# Mutating a minibinder against ribosome hibernation promoting factor

The target was ribosome hibernation promoting factor from Candidatus Marinimicrobia.

Target sequence: MFTGRHIPGPVDRINPITRTEATMRVEITARHLNVSDKMKQYVQDELNRLTKVFERIIDIHVIIEDAEAGQVKTELIVNVPGKTLTVEEKSRELTKAIDQVVGKMVRQLKKYKDKFKE

Starting binder sequence: NDNEPISPADRRIVERVQRAAFRIQDRLGLASERGFQRALRLAYEAAKLLPGQGRTRLLNLMVEIEARRLEAQ

Structure prediction before any mutation:
């Protein structure tokens, strides 16, 4: 039964979206908030840029939750060999909080990278 | 208290705020910074006034207002 359009193999037995280690490059946890797929993609794209600063990042976790005074708190956790780096920010705008934690993390990653030259 | 269902009065407030915020964005253009800031402020001011699930829904509205702008850009 060969139709020419179908290649038997992993796709036939496994949902193509099931990828364990590859899907954990950036993990987004939203507490009490619904973050749309469009917004999740924005967050993933911005945080993936951290690998351009330091290639040896093991994984990236971001926690998004409500905070006081109508703000959103974003905590960014980056695991690198030998250390876990954490920054956080609050803003009325999730995208601004993301931009701010990325900026802080870039500075921390550059400092950590410089220690490797010793 | 944060797990209690939203009151009908609070639900009506959330629905009115959502309609007003989206109307502002639609009228001024989804990519408009002025429309975005006005819609966001409306939702933000309401979120400061409601407790529990009303507050949560208005915070989610603020995130949706951002998503609508991102999609249009």
């Amino acid at each position: 039964m060969f139709t020419g359009r179908h290649i038997p193999g992993p796709v036939d037995r496994i949902n193509p979206i099931t990828r364990t280690e590859a899907t954990m490059r950036v993990e987004i946890t939203a507490r009490h908030l619904n973050v749309s797929d469009k917004m999740k993609q924005y967050v993933q794209d911005e945080l993936n840029r951290l690998t351009k600063v330091f290639e040896r990042i093991i994984d990236i976790h971001v926690i998004i939750e409500d905070a006081e005074a109508g703000q959103v708190k974003t905590e960014l956790i980056v695991n690198v060999p030998g250390k876990t780096l954490t920054v956080e920010e609050k803003s009325r705008e999730l995208t601004k909080a993301i931009d701010q934690v990325v900026g802080k993390m870039v500075r921390q990653l550059k400092k950590y990278k410089d220690k490797f030259k010793e | 208290n944060d797990n209690e269902p939203i009151s009908p009065a609070d639900r009506r407030i959330v629905e009115r705020v959502q309609r007003a915020a989206f109307r502002i964005q639609d009228r001024l253009g989804l990519a408009s910074e002025r429309g975005f800031q006005r819609a966001l402020r409306l939702a933000y001011e309401a979120a400061k006034l409601l407790p529990g699930q009303g507050r949560t829904r208005l915070l989610n509205l603020m995130v949706e207002i951002e998503a609508r702008r991102l999609e249009a850009q």

Nothing here was measured; every structure and every outcome is a prediction.

## Trial 1: Asn60Leu/Ala67Glu/Glu71Gln

The Asn60Leu/Ala67Glu/Glu71Gln variant looked like a far worse binder in the prediction than its parent, the starting design. In the parent's third helix, Asn60 had rested against the target's Leu33 and Asn34 and hydrogen-bonded to the Asn34 backbone. Ala67 had grazed the target, and Glu71 had leaned on target Lys38.

The variant could not be placed reliably and was dropped. Leucine's side chain cannot form a hydrogen bond, a possible cause, but this trial did not separate the mutations.

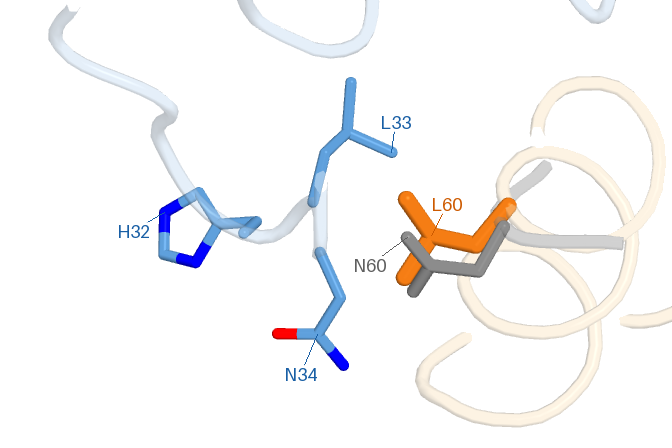
Asn60Leu is laid onto the parent's pose near target His32, Leu33 and Asn34, with the old side chain gray, the new one orange and target residues blue. These views use one predicted model apiece and draw its polar contacts as dashes; the text follows the consensus of the predictions, so the two can differ.

## Trial 2: Asp2Pro/Tyr44Phe/Met62Gln

Asp2Pro/Tyr44Phe/Met62Gln was predicted to be highly favorable for binding, and the variant became the parent. Met62, in the third helix, had simply lain against target Arg92. Glutamine instead hydrogen-bonded to the backbones of target Gly70 and Arg92, bridging separate loops. Loops often leave backbone groups exposed, which suits an amide side chain.

In the second helix, Phe44 kept tyrosine's contacts with those same residues, while loop position 2 made no lasting contact either way. The new bonds were the likeliest source of the gain, though the mutations came together.

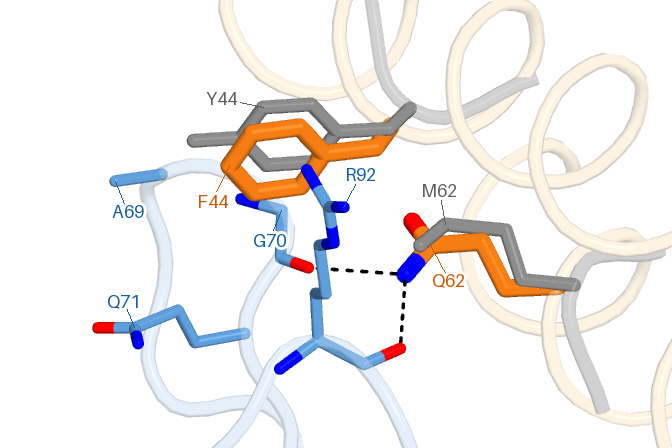
Tyr44Phe and Met62Gln are shown with target Ala69, Gly70, Gln71 and Arg92.

## Trial 3: Arg38Leu/Arg41Ser/Gly54Leu

For Arg38Leu/Arg41Ser/Gly54Leu, the computed effect on binding was strongly unfavorable, so the parent stayed. Arg41, in the second helix, had sat near the like-charged target Arg92, and serine replaced that pairing with a hydrogen bond. Positions 38 and 54 had no steady contact before or after.

Elsewhere, binder Arg55, Leu59 and Glu66 lost their packing against target Glu68, Gly70 and Met39, respectively. Those losses may have outweighed the new bond, but the contacts did not reveal which mutation caused them.

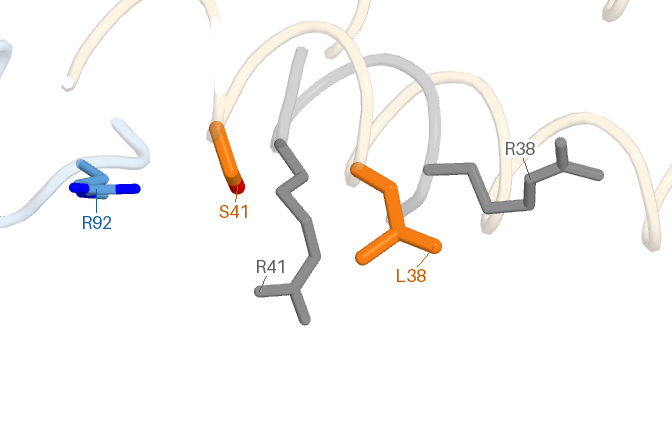
Arg41Ser and Arg38Leu appear with target Arg92.

## Trial 4: Lys48Arg/Asn60Gln/Val63Ile

According to the prediction, the Lys48Arg/Asn60Gln/Val63Ile variant bound the target better than the parent, and it was carried forward. In the third helix, Val63 had touched target Leu94, and the larger isoleucine reached Met39 too, plausibly filling this hydrophobic patch more fully.

The other mutations largely preserved existing roles. Arg48 lay against target Ala69 as lysine had, and Gln60 kept the bond to the target's Asn34 backbone while giving up contacts with His32 and Leu33.

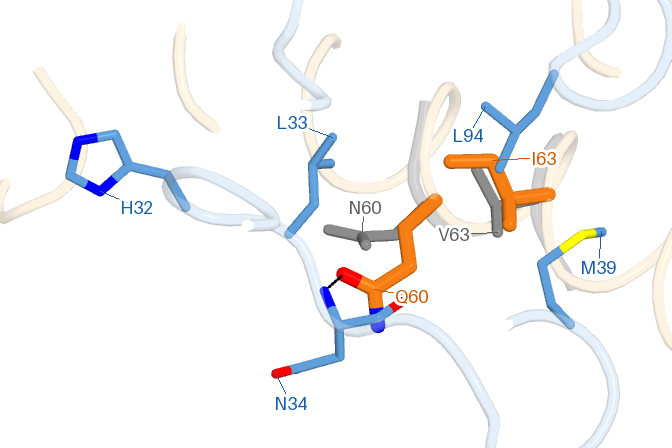
Asn60Gln and Val63Ile are shown with target His32, Leu33, Asn34, Met39 and Leu94.

## Trial 5: Leu70Pro

With Leu70Pro, the binder was expected to grip the target far less well, and the mutation was discarded. Leu70 had nestled against Lys38, Met39 and Tyr42 on a target helix, whereas the proline variant had no dependable bound position. Proline lacks both leucine's reach and the backbone NH that a helix uses for hydrogen bonding, so it probably removed packing and distorted the end of the third helix.

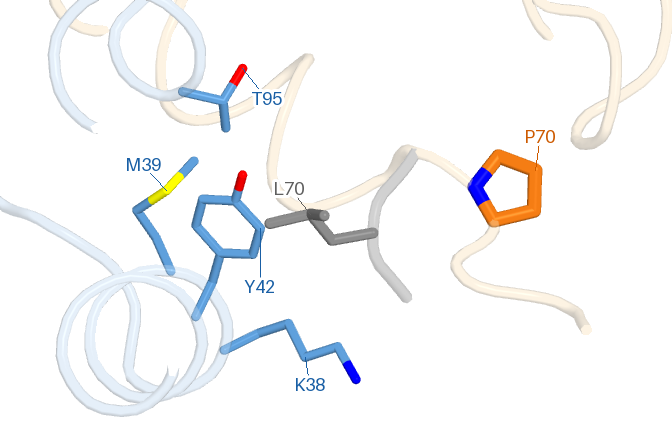
Leu70Pro is overlaid on the parent's pose beside target Lys38, Met39, Tyr42 and Thr95.

## Trial 6: Gln62Thr/Glu66Trp/Leu70Val

The modelled Gln62Thr/Glu66Trp/Leu70Val variant looked like a far worse binder than the parent and was set aside. Glu66, in the third helix, had hydrogen-bonded to the backbones of target Leu94 and Thr95 and to the Thr95 side chain. Tryptophan cannot accept those bonds as a carboxylate does.

Threonine also shortened the side chain bridging target Gly70 and Arg92, and valine shortened the one facing target Tyr42. No convincing complex emerged, and any of these mutations could have been responsible.

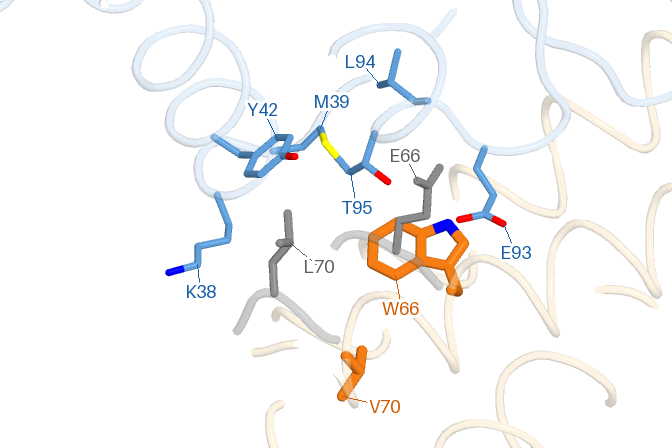
Glu66Trp and Leu70Val are laid onto the parent's pose near target Met39, Tyr42, Leu94 and Thr95.

## Trial 7: Pro2Ser/Thr56Ile/Leu59Gln

Pro2Ser/Thr56Ile/Leu59Gln was predicted to be very unfavorable for binding, leaving the parent in place. In the third helix, Thr56 had hydrogen-bonded to target Asp66, and Leu59 had sat among target Leu33, Asp66, Gln71 and Val72. Neither replacement held a steady contact, and the binder shifted, while position 2 remained uninvolved. Removing a bonding hydroxyl and making a well-packed residue polar were both plausible causes.

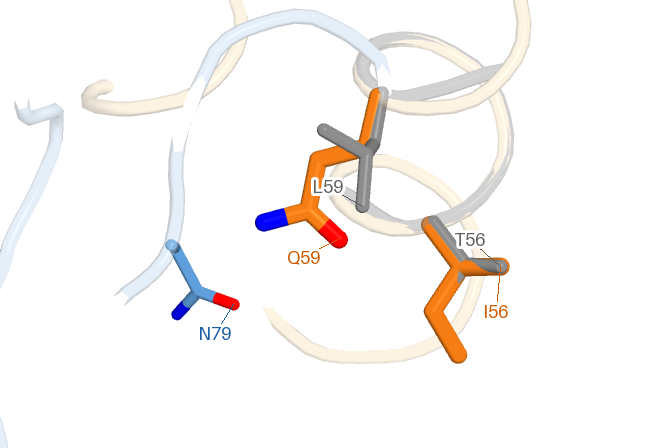
Leu59Gln and Thr56Ile are shown with target Asn79, with the parent laid onto the new pose.

## Trial 8: Gln60Leu

The predicted effect of Gln60Leu was a large loss of binding, and it was not kept. Gln60 had hydrogen-bonded to the backbone of target Asn34, and with leucine the binder found no well-defined position. Since asparagine and glutamine had both made this bond, the site appeared to need a polar partner. Leucine here might also have been enough to explain trial 1.

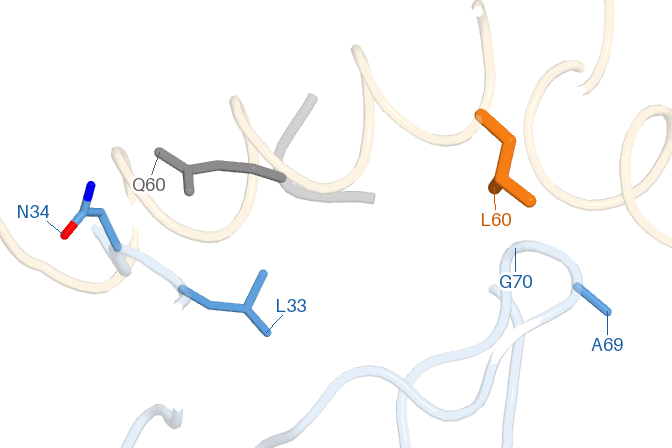
Gln60Leu is overlaid on the parent's pose with target Leu33, Asn34, Ala69 and Gly70.

## Trial 9: Phe44Trp/Leu59Phe/Glu71Asp

According to the prediction, the Phe44Trp/Leu59Phe/Glu71Asp variant bound far worse than the parent, which was retained. Trp44 added packing and a backbone hydrogen bond with target Ala69, Phe59 traded target Gln71 for Glu65, and the shorter Asp71 hardly reached target Lys38.

Elsewhere, binder Gln37 gained a bond to target Glu93, but Gln62 lost its bond to the target's Arg92 backbone and Arg55 left target Glu68. The bulkier rings may have made new contacts at the expense of more valuable ones.

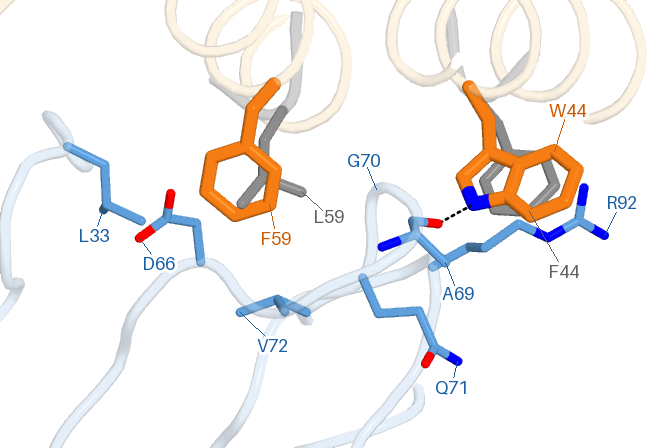
Leu59Phe and Phe44Trp appear with target Leu33, Asp66, Ala69, Gly70, Val72 and Arg92.

## Trial 10: Ile63Val

With Ile63Val, the binder's computed grip on the target was far weaker, so isoleucine stayed. Valine still touched target Leu94 but fell short of Met39, and binder Arg55 lost its packing on target Glu68. This reversal isolated one mutation from trial 4, supporting the idea that isoleucine's extra carbon had contributed to that gain.

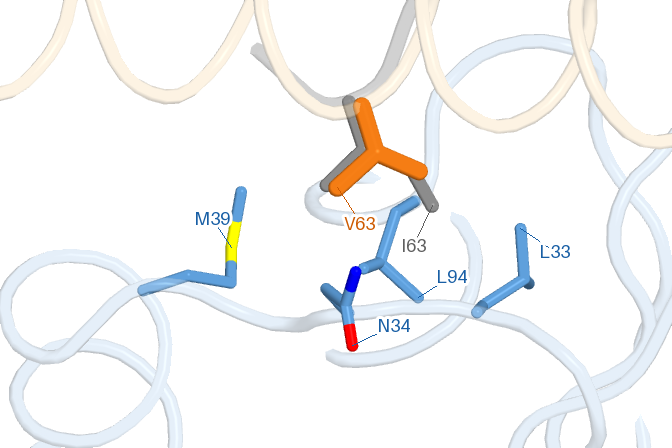
Ile63Val is shown with target Leu33, Asn34, Met39 and Leu94.

## Trial 11: Arg48Val/Leu59Val/Glu66Tyr

The Arg48Val/Leu59Val/Glu66Tyr variant looked like a far poorer binder in the prediction and was dropped. It had no trustworthy bound arrangement, so only the parent's contacts offered clues. The valines shortened side chains that had reached target Ala69 and the patch around target Leu33 and Val72. Tyrosine removed the carboxylate bonded to target Leu94 and Thr95, a suspect shared with trial 6.

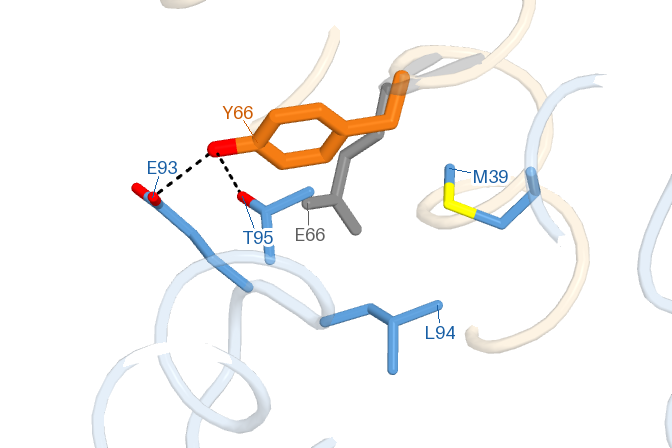
Glu66Tyr appears with target Met39, Glu93, Leu94 and Thr95.

## Trial 12: Glu66Lys

Glu66Lys was computed to be strongly unfavorable for binding, and the parent stood. Glu66 had sat close to the negatively charged target Glu93, but lysine did not pair with that residue. The binder adopted a different pose, in which Lys66 hydrogen-bonded to target Tyr42 and formed a salt bridge with target Asp99.

The target's Leu94 and Thr95 begin a helix, where free backbone NH groups welcome a carboxylate. Capping them apparently mattered more than avoiding a nearby like charge.

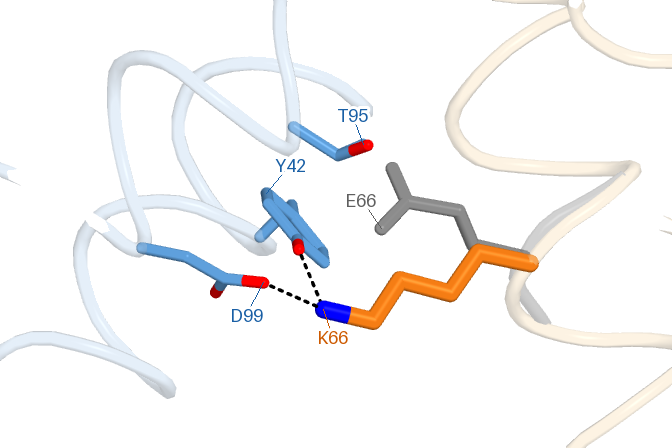
Glu66Lys is shown with target Tyr42, Thr95 and Asp99, with the parent laid onto the new pose.

## Trial 13: Arg48Asn

For Arg48Asn, the predicted effect on binding was unfavorable, and arginine was kept. Both side chains touched target Ala69 from the second helix, so the contacts did not explain the difference. A positive charge may be useful near the target's acidic Asp66 and Glu68, though that remained a guess.

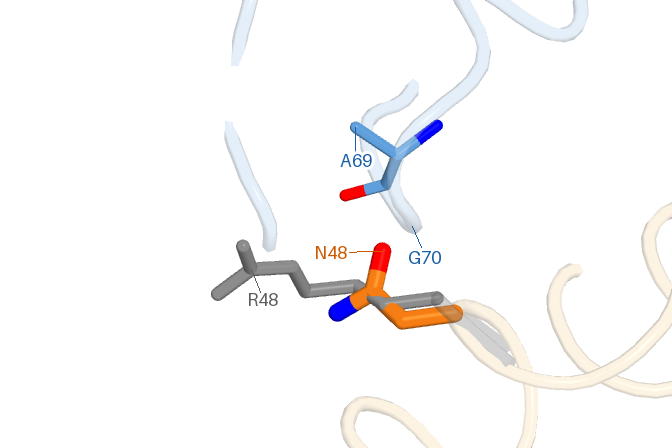
Arg48Asn appears beside target Ala69 and Gly70.

## Trial 14: Gln62Met

According to the prediction, the Gln62Met variant bound far worse than the parent, and it went no further. Methionine could not reproduce glutamine's bonds to the target's Gly70 and Arg92 backbones, and the binder's placement became uncertain. This supported a role for Gln62 in the gain of trial 2, although the starting design had accommodated methionine among different neighbors.

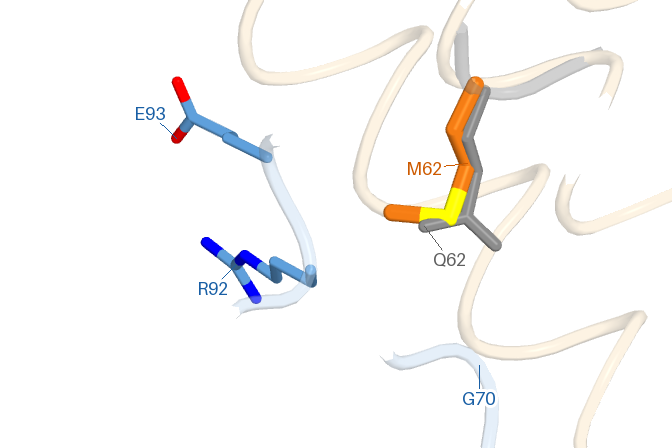
Gln62Met is laid onto the parent's pose near target Gly70, Arg92 and Glu93.

## Trial 15: Ala47Gly/Arg55Lys/Gln62Ile

With Ala47Gly/Arg55Lys/Gln62Ile, the binder was predicted to hold the target far more weakly, so the parent remained. Ala47 had only brushed target Gly70, while Arg55 had formed a salt bridge with target Asp66 and rested on Glu68.

The variant settled into no reliable pose. Losing the Gln62 amide again might have sufficed, but glycine can also loosen a helix, and lysine keeps arginine's charge without its bonding geometry.

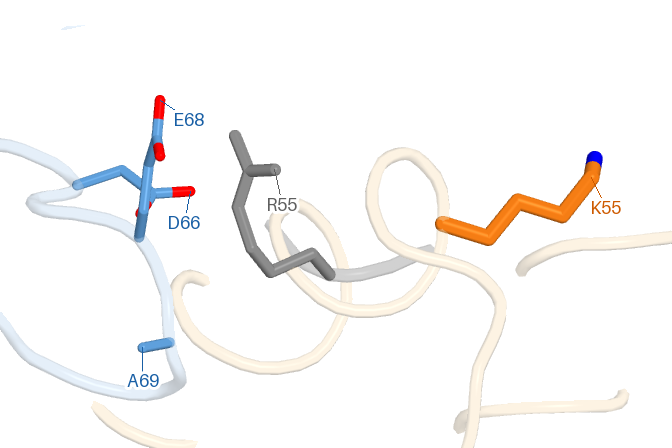
Arg55Lys is overlaid on the parent's pose with target Asp66, Glu68 and Ala69.

## Trial 16: Phe44Glu

The modelled Phe44Glu variant looked like a worse binder than the parent and was not adopted. Phenylalanine had covered target Gly70 and Arg92. Glutamate gained a salt bridge with Arg92 but lost touch with Gly70. A flat ring can lie close against glycine, and the charge pair apparently did not compensate for that packing.

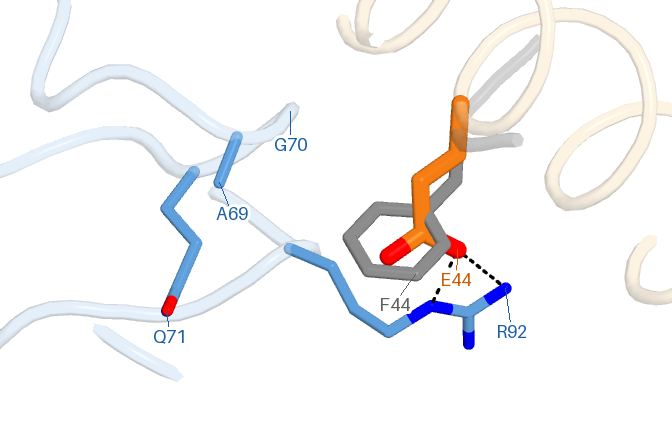
Phe44Glu is shown with target Ala69, Gly70, Gln71 and Arg92.

## Trial 17: Ala67Glu

Ala67Glu was predicted to be favorable for binding and was kept. Alanine had scarcely reached target Ser36, Lys38 and Met39. Glutamate extended from the third helix to lie against target Val35, Ser36 and Met39, hydrogen-bonding to both the backbone and side chain of Ser36. Binder Ile63 meanwhile exchanged target Met39 for Leu33.

The longer side chain probably helped by reaching polar groups that alanine could not use. The same mutation had appeared in trial 1, where Asn60Leu may have masked its value.

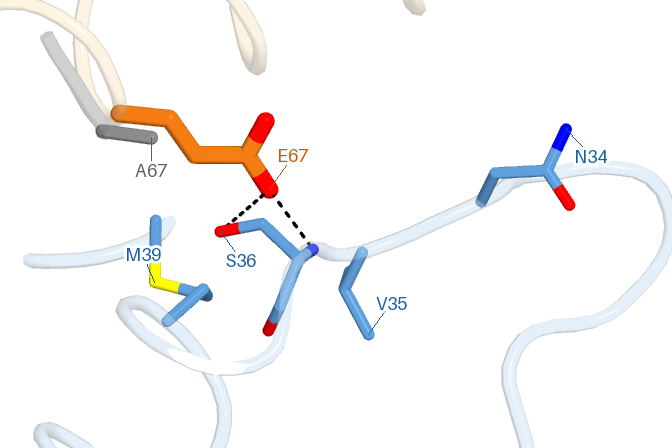
Ala67Glu appears with target Asn34, Val35, Ser36 and Met39.

## What this target wants from a binder

The best design overall came from trial 17 and carried Asp2Pro/Tyr44Phe/Lys48Arg/Asn60Gln/Met62Gln/Val63Ile/Ala67Glu. It was predicted to bind far better than the starting design, with a confidently modelled interface.

Final binder sequence: NPNEPISPADRRIVERVQRAAFRIQDRLGLASERGFQRALRLAFEAARLLPGQGRTRLLQLQIEIEERRLEAQ

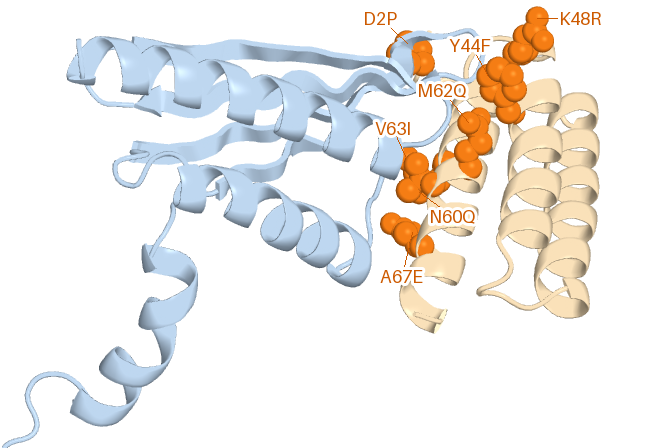
The whole final complex is shown with the target pale blue, the binder pale orange and the side chains that differ from the start as orange spheres.

The predictions favored a third helix whose polar side chains bonded to the target's backbone. That meant an amide at position 60 for target Asn34, glutamine at 62 for target Gly70 and Arg92, glutamate at 66 for target Leu94 and Thr95, and glutamate at 67 for target Ser36.

Around those bonds, they favored closely fitted hydrophobic residues: Leu59 against target Leu33 and Val72, Ile63 against target Leu94, Leu70 against target Met39 and Tyr42, and Phe44 over target Gly70 and Arg92. Arginine did better than asparagine at binder position 48, and Arg55 paired with target Asp66, though it was never tested alone.

The predictions argued against hydrophobic replacements at binder positions 60 and 62, a smaller residue at 63, charge reversal at 66 and proline at 70. Larger rings at 44, 59 and 66 also fared poorly, though only tried alongside other mutations. New salt bridges were not favored when they came at the cost of existing backbone bonds or packing.